The target is a bacterial YdhG-like domain-containing protein, and the binder is a 122-residue nanobody. Every structure and binding outcome here comes from computation, not measurement.

Target sequence: MKRRTTGTRRKATSAKANKPKTHDDYLAAVAEDKRAALQKLRQAIKSAAPKAEECVSYQVPTFRLNGRFLVAYGAATNHCAFYPGSTVKALKDELKGYDTGNGTIRFPASKPLPTGLVRKLVRLRIEETG

Starting design: QVQLVESGGGSAQPGGSLRLSCAVSGSFDLLLVMGWFRQAPGKQRELVARIGIFDGSTNYADSVKGRFTISRDNGWNTVYLQSNSLKPEDSAVYYCNVIGESSSPSGAQAYWGQGTQVTVSS

Structure prediction before any mutation:
Amino acid sequence: MKRRTTGTRRKATSAKANKPKTHDDYLAAVAEDKRAALQKLRQAIKSAAPKAEECVSYQVPTFRLNGRFLVAYGAATNHCAFYPGSTVKALKDELKGYDTGNGTIRFPASKPLPTGLVRKLVRLRIEETG
Amino acid sequence: QVQLVESGGGSAQPGGSLRLSCAVSGSFDLLLVMGWFRQAPGKQRELVARIGIFDGSTNYADSVKGRFTISRDNGWNTVYLQSNSLKPEDSAVYYCNVIGESSSPSGAQAYWGQGTQVTVSS
């Protein structure tokens, strides 16, 4: 259920709601190469956090664990992004060579994040949010 | 603690320009949306412009389209509002707004600055 979806965008005045409600809805609107990379990321997150709930928050696909924000991901015009939060600092050495900043890892669709790295970031995030 | 500090307000002549800035600091896990609202005396706070973090999409109030431009730095630490062709009806207190996720169970939350006054001479 999308109880936390509070749109900051102007809606069309009638007849439509085009905002994605699920991760599947979000990914269906993303270009194929980005969709494939983000599906790989999504599966790695789920494998590391099988109890996490998927939701869409302000049009961003997110994962919540025990009601708290865990991680998120998304597509931008020129790249994909993974939002594991403050764990980016914790794994600074392993993230050398990646485009990081402000709790975000950006990557091109052609170079999906390795599953092992994603799982490690998610597990640290779980420990952080305890 | 998330803190939003606006700057760049002040007085302008009709047709003039101002550039508003909002420095965003503190700890939260994911910034989702940055934007500007304004409130004139006797009126409700209204959206001026917003920019989404993941796709860079912008949304503007009709009254400012073509005159105002929202932007941000690459690190998403600062959001800007370039306000051109100012009119007396643009006079208001302008508030920086950020929507972000934290580890809190309450979900995504809105954060507001203290506001900066923009006054355009009539």

Residues are numbered sequentially along each chain, not by an antibody scheme. In the starting model, the binder's CDR1 lies against a largely aromatic surface: D29 rests on target F69, L30 on F69 and Y83, and L32 on Y58 and V60. F54 in CDR2 also meets V60. From CDR3, I99 and A108 lean on Y58, a target loop residue, while E101 hydrogen-bonds to target S57, forms a salt bridge with R64 and touches F69. The backbone of framework G75 hydrogen-bonds to target N102.

Each mutant carries one binder substitution and is compared with the current lead, initially the starting design.

What does N59D, in CDR2, do to the binder's affinity for the target?

Prediction: Nothing meaningful; affinity holds steady. Neither asparagine nor aspartate makes a lasting contact, so the added charge seems to lack a partner. Elsewhere, binder D29 gains a backbone hydrogen bond to target Y83, without evident benefit.

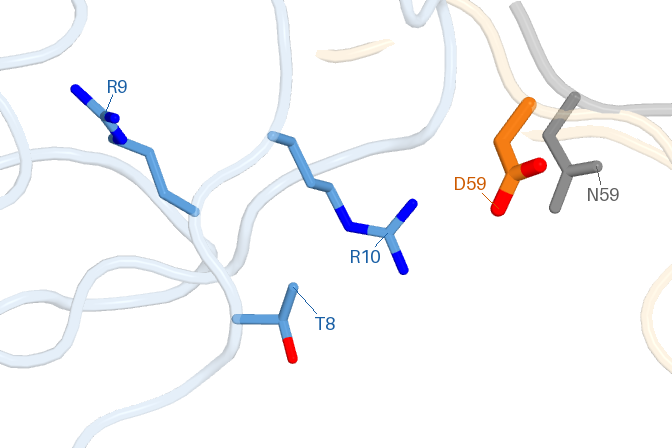
N59D near target T8, R9 and R10, with the old side chain gray, the new one orange and target residues blue. Here and below, any dashes link polar atoms that lie close in one sampled model; the text counts only contacts that most of the models share.

Does the CDR3 mutant G107D lose or gain affinity relative to the current lead?

Prediction: It loses affinity. The glycine only grazes target R64, and with aspartate the binder cannot be placed reliably. A nearby arginine does not guarantee a salt bridge; the loop may need glycine's small size or flexibility.

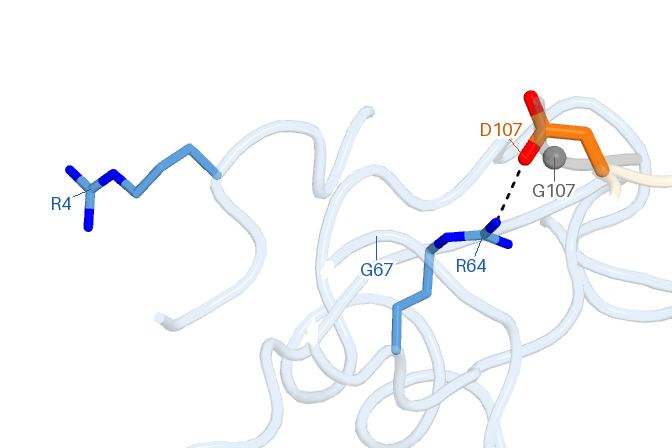
G107D with target R4, R64 and G67.

Which binds more tightly, the CDR3 mutant A108G or the current lead?

Prediction: Neither; they look equivalent. Removing the methyl group ends this residue's contact with target Y58 and shifts the pose, suggesting that this small contact is dispensable.

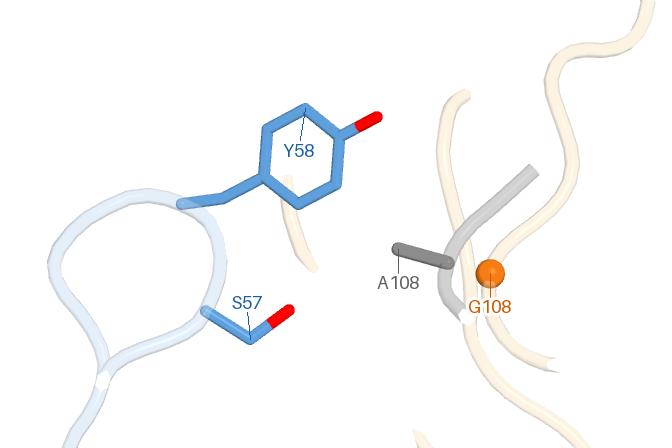
A108G beside target S57 and Y58.

What does S102W, in CDR3, do to affinity?

Prediction: Lowers it. The serine has no stable contact with the target, and tryptophan leaves the binding mode uncertain. No lost contact explains this, though the bulky ring might disturb the loop.

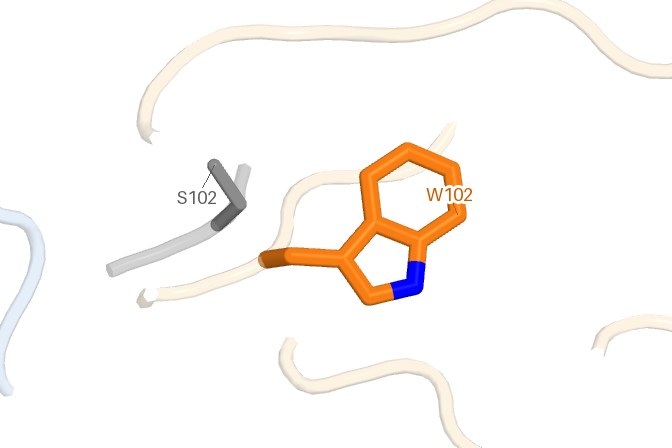
S102W, with no target residue close enough to show.

Is affinity lost or gained with L30D, in CDR1?

Prediction: It is lost, by a large margin. Leucine sits against F69 and Y83, both on target strands, whereas the aspartate mutant finds no convincing placement. A charged group that prefers water is probably a poor fit against these rings.

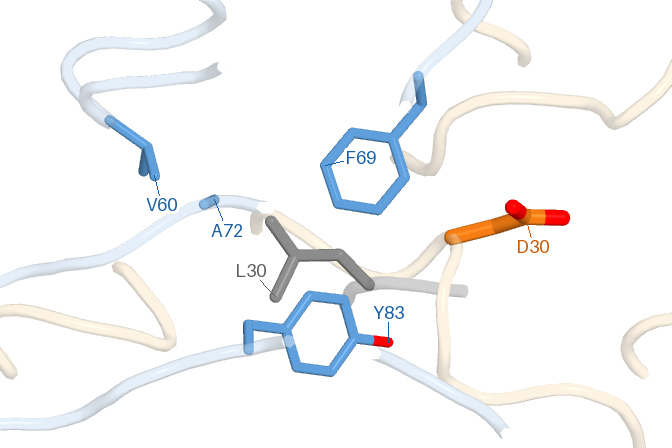
L30D among target V60, F69, A72 and Y83.

Compare the CDR1 mutant D29S with the current lead: which binds more tightly?

Prediction: The current lead, by far. Aspartate rests on target F69, and with serine the model no longer settles on a pose. Serine may be too small to supply enough contact at this edge of the aromatic patch.

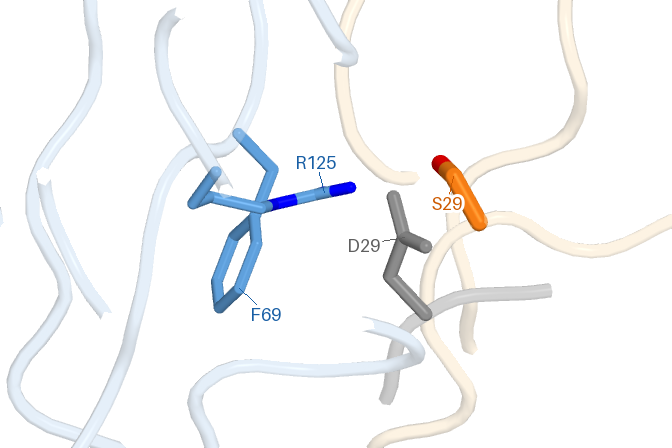
D29S with target F69 and R125.

How does G52L, in CDR2, affect affinity?

Prediction: It stays about the same. The pose moves, but leucine engages the target no more consistently than glycine does. The extra hydrophobic bulk appears tolerated but unused.

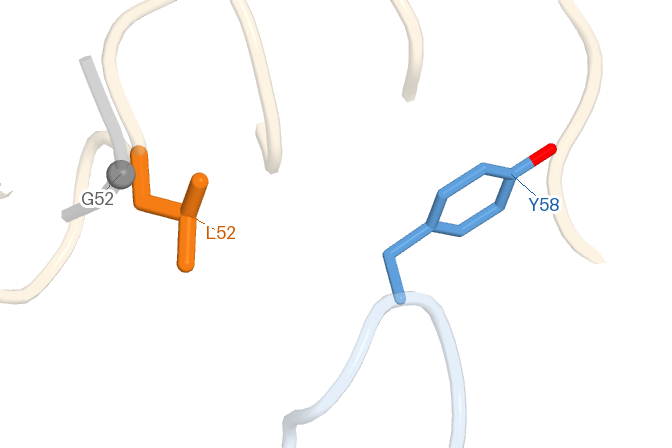
G52L near target Y58.

Does S102P, in CDR3, lose or gain affinity against the current lead?

Prediction: Neither gain nor loss. Proline, like serine, forms no lasting contact. Since this compact, rigid residue is accepted, tryptophan's problem here is more likely its bulk than the loss of serine's hydroxyl.

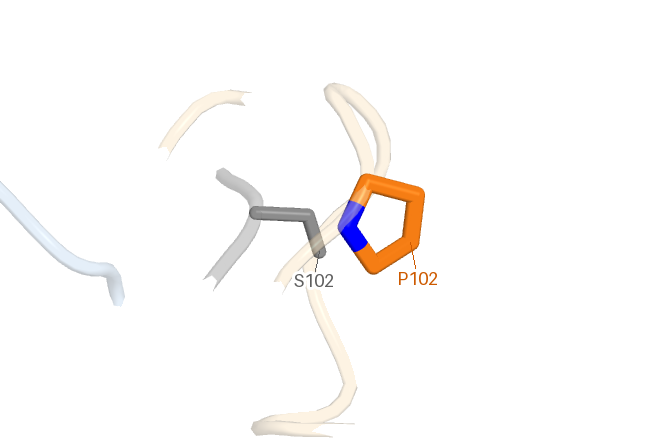
S102P, with no target residue within drawing range.

Which is the tighter binder, the CDR1 mutant L32I or the current lead?

Prediction: Neither stands out. Leucine reaches target Y58 and V60, while isoleucine, branching closer to the backbone, keeps only Y58. Hydrophobic contact with the tyrosine may be enough at this position.

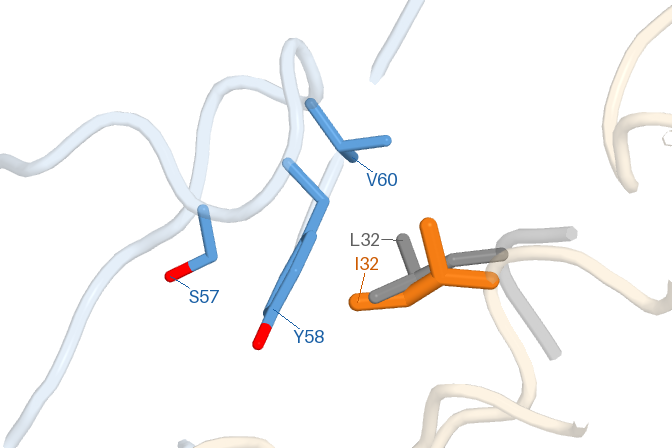
L32I with target S57, Y58 and V60.

What does S57T, in the binder's CDR2, do to affinity?

Prediction: Nothing appreciable. Threonine keeps the hydroxyl and adds a methyl group, but neither residue holds a contact with the target, so there is probably little to change.

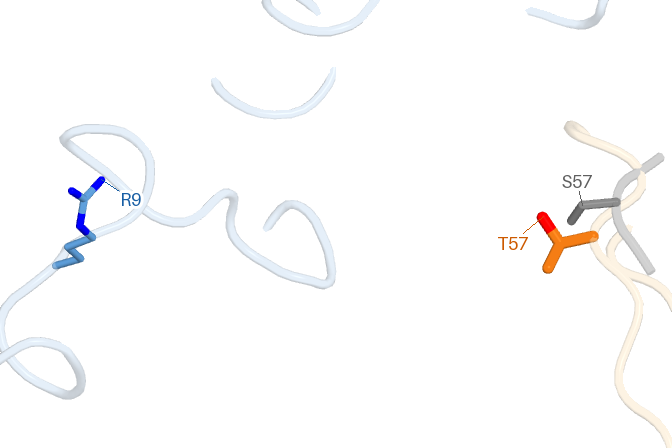
Binder substitution S57T near target R9.

Does the CDR1 mutant D29Y lose or gain affinity?

Prediction: Neither; it matches the current lead. The pose shifts, and position 29 trades contact with target F69 for a backbone hydrogen bond to Y83, while binder F54 picks up target G74. Negative charge therefore seems unnecessary here. Aspartate and tyrosine support different arrangements, and serine apparently sustains neither.

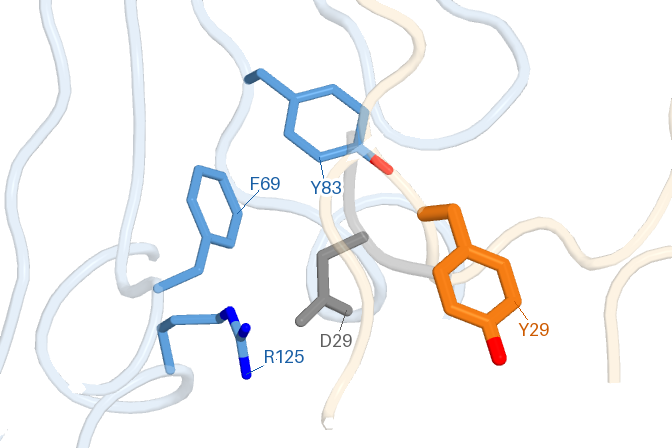
D29Y with target F69, Y83 and R125.

Compare L30Y, in CDR1, with the current lead: which binds more tightly?

Prediction: The current lead does. Replacing the leucine that lies on target F69 and Y83 again leaves no trustworthy pose, although tyrosine costs less than aspartate. The site seems to favor leucine's size and nonpolar shape over both a charge and a larger ring.

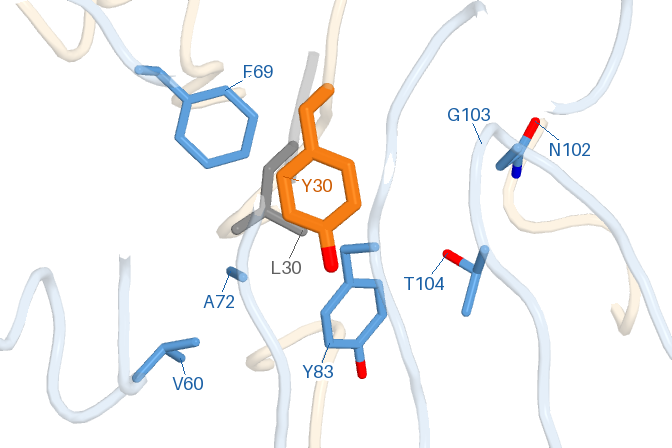
L30Y among target V60, F69, A72, Y83, N102, G103 and T104.

What does F54G, in CDR2, do to affinity?

Prediction: Raises it. Phenylalanine presses on target V60, whereas glycine only brushes Y26, Q59, V60 and A75. Meanwhile, binder V33 gains contact with target Y58. Removing the ring may let the binder settle more snugly, so a hydrophobic contact is not always an asset. This mutant becomes the current lead, and F54G is carried forward.

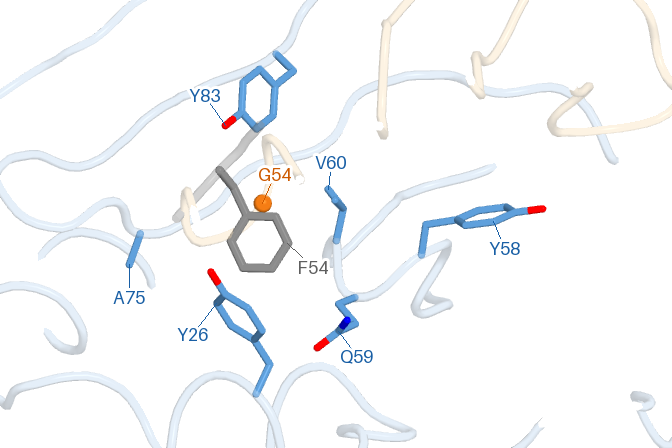
F54G with target Y26, Y58, Q59, V60, A75 and Y83.

Is affinity lost or gained when the current lead takes E101Q, in CDR3?

Prediction: Neither. Glutamine stays against target F69 but gives up the hydrogen bond to target S57 and the salt bridge with R64. Binder L32 also loses target V60. The polar links evidently add little net benefit, perhaps because water competes for the same groups.

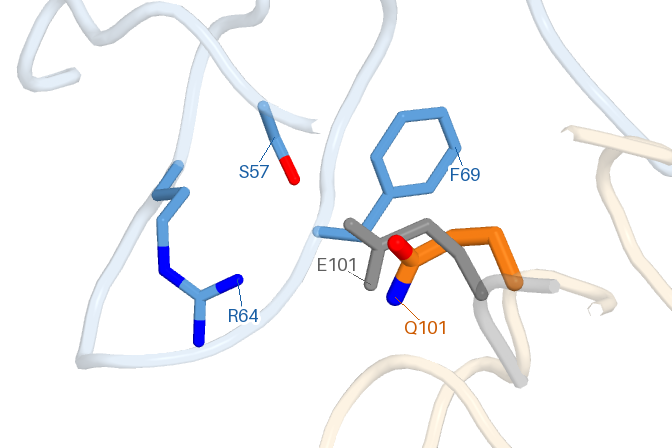
E101Q with target S57, R64 and F69.

Which binds more tightly, the CDR3 mutant A108D or the current lead?

Prediction: The current lead. Its alanine now makes only glancing contact with target Y58, and aspartate forms a hydrogen bond to that residue. The bond may not repay the cost of drawing a charge out of water. With glycine tolerated earlier, small and uncharged seems the safer choice.

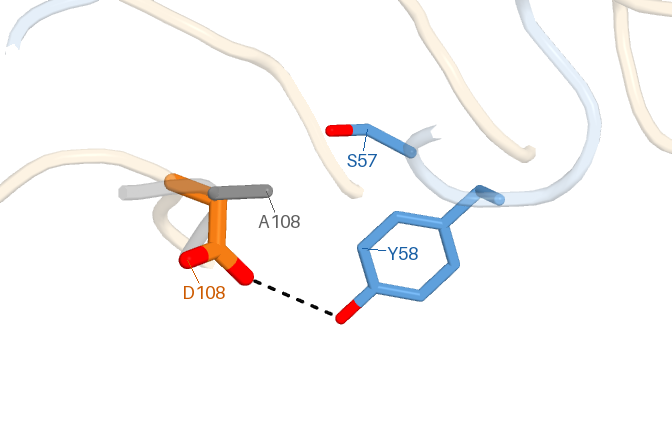
A108D beside target S57 and Y58.

How does E101R, in CDR3, affect affinity?

Prediction: It lowers it. Arginine keeps contact with target F69 but loses the links to target S57 and R64. The pose shifts, and binder framework N74 gains a backbone hydrogen bond to target R106. Glutamine loses the same links without penalty, so the likelier cause is arginine's length or its positive charge near R64.

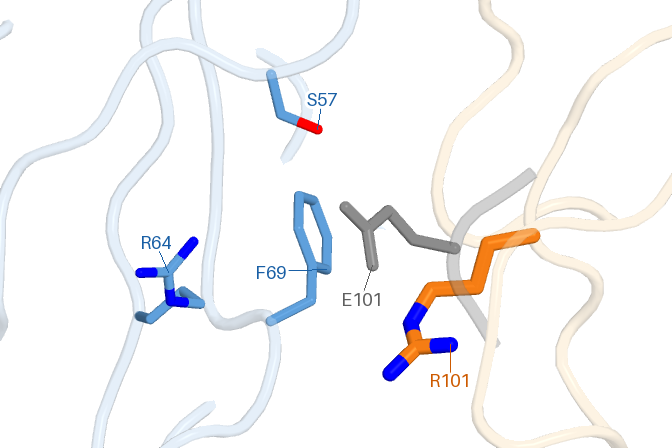
E101R with target S57, R64 and F69.

Does P105M, in CDR3, lose or gain affinity relative to the current lead?

Prediction: It gains affinity. Proline lies against target R68, which methionine hardly reaches. Its neighbors engage instead: binder S103 meets T129 on a target helix, and binder S104 forms a backbone hydrogen bond to R68. Releasing proline's backbone constraint may let the loop fit better. The new current lead carries F54G+P105M.

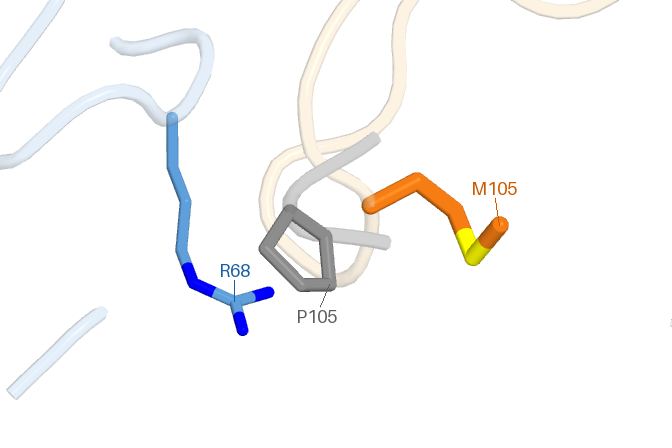
P105M beside target R68.

Compare the CDR3 mutant G100L with the current lead: which binds more tightly?

Prediction: The G100L mutant. Neither glycine nor leucine holds a contact with the target, so direct interactions do not explain the gain. Leucine might steady the loop between binder I99 and E101. The substitution is kept.

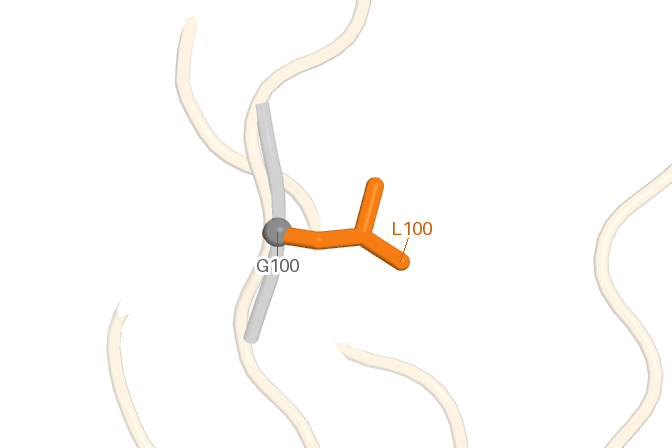
G100L, with no target residue near enough to appear.

The best design overall is F54G+P105M+G100L. It is predicted to bind far better than the starting design, although confidence in its modelled interface is only moderate.

Final design: QVQLVESGGGSAQPGGSLRLSCAVSGSFDLLLVMGWFRQAPGKQRELVARIGIGDGSTNYADSVKGRFTISRDNGWNTVYLQSNSLKPEDSAVYYCNVILESSSMSGAQAYWGQGTQVTVSS

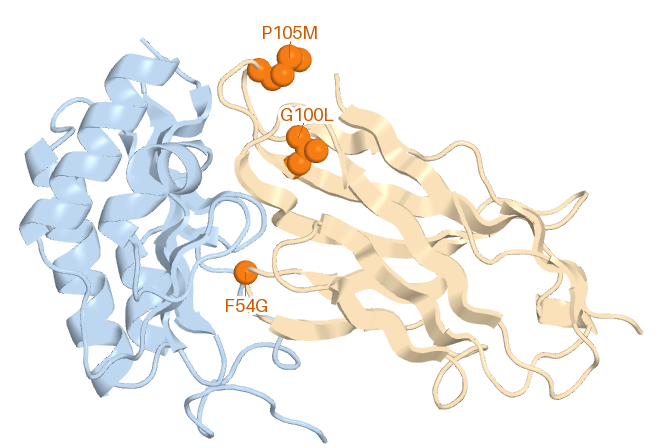
The whole final complex, with the target pale blue, the binder pale orange and side chains that differ from the start as orange spheres.

The predictions favor a binder that covers the target's Y58, V60, F69 and Y83 with modestly sized hydrophobic side chains. Binder L30, on F69 and Y83, is best left as leucine. Position 32 accepts leucine or isoleucine against Y58, which binder V33, I99 and A108 also contact in the final model, while binder I53 adds contact with Y83. Position 29 accepts tyrosine or aspartate, and the aspartate ends up on target F69 with a salt bridge to R125. Position 101, beside target R64 and F69, takes glutamate or glutamine.

Around this core, the models favor glycine at binder position 54, leucine at 100 and methionine at 105, apparently for the fit they allow more than for their own contacts. In the final model, binder S103 and S106 hydrogen-bond to target R68 and G67, respectively. The predictions argue against aspartate or tyrosine at binder position 30, serine at 29, arginine at 101, tryptophan at 102, and aspartate at 107 or 108.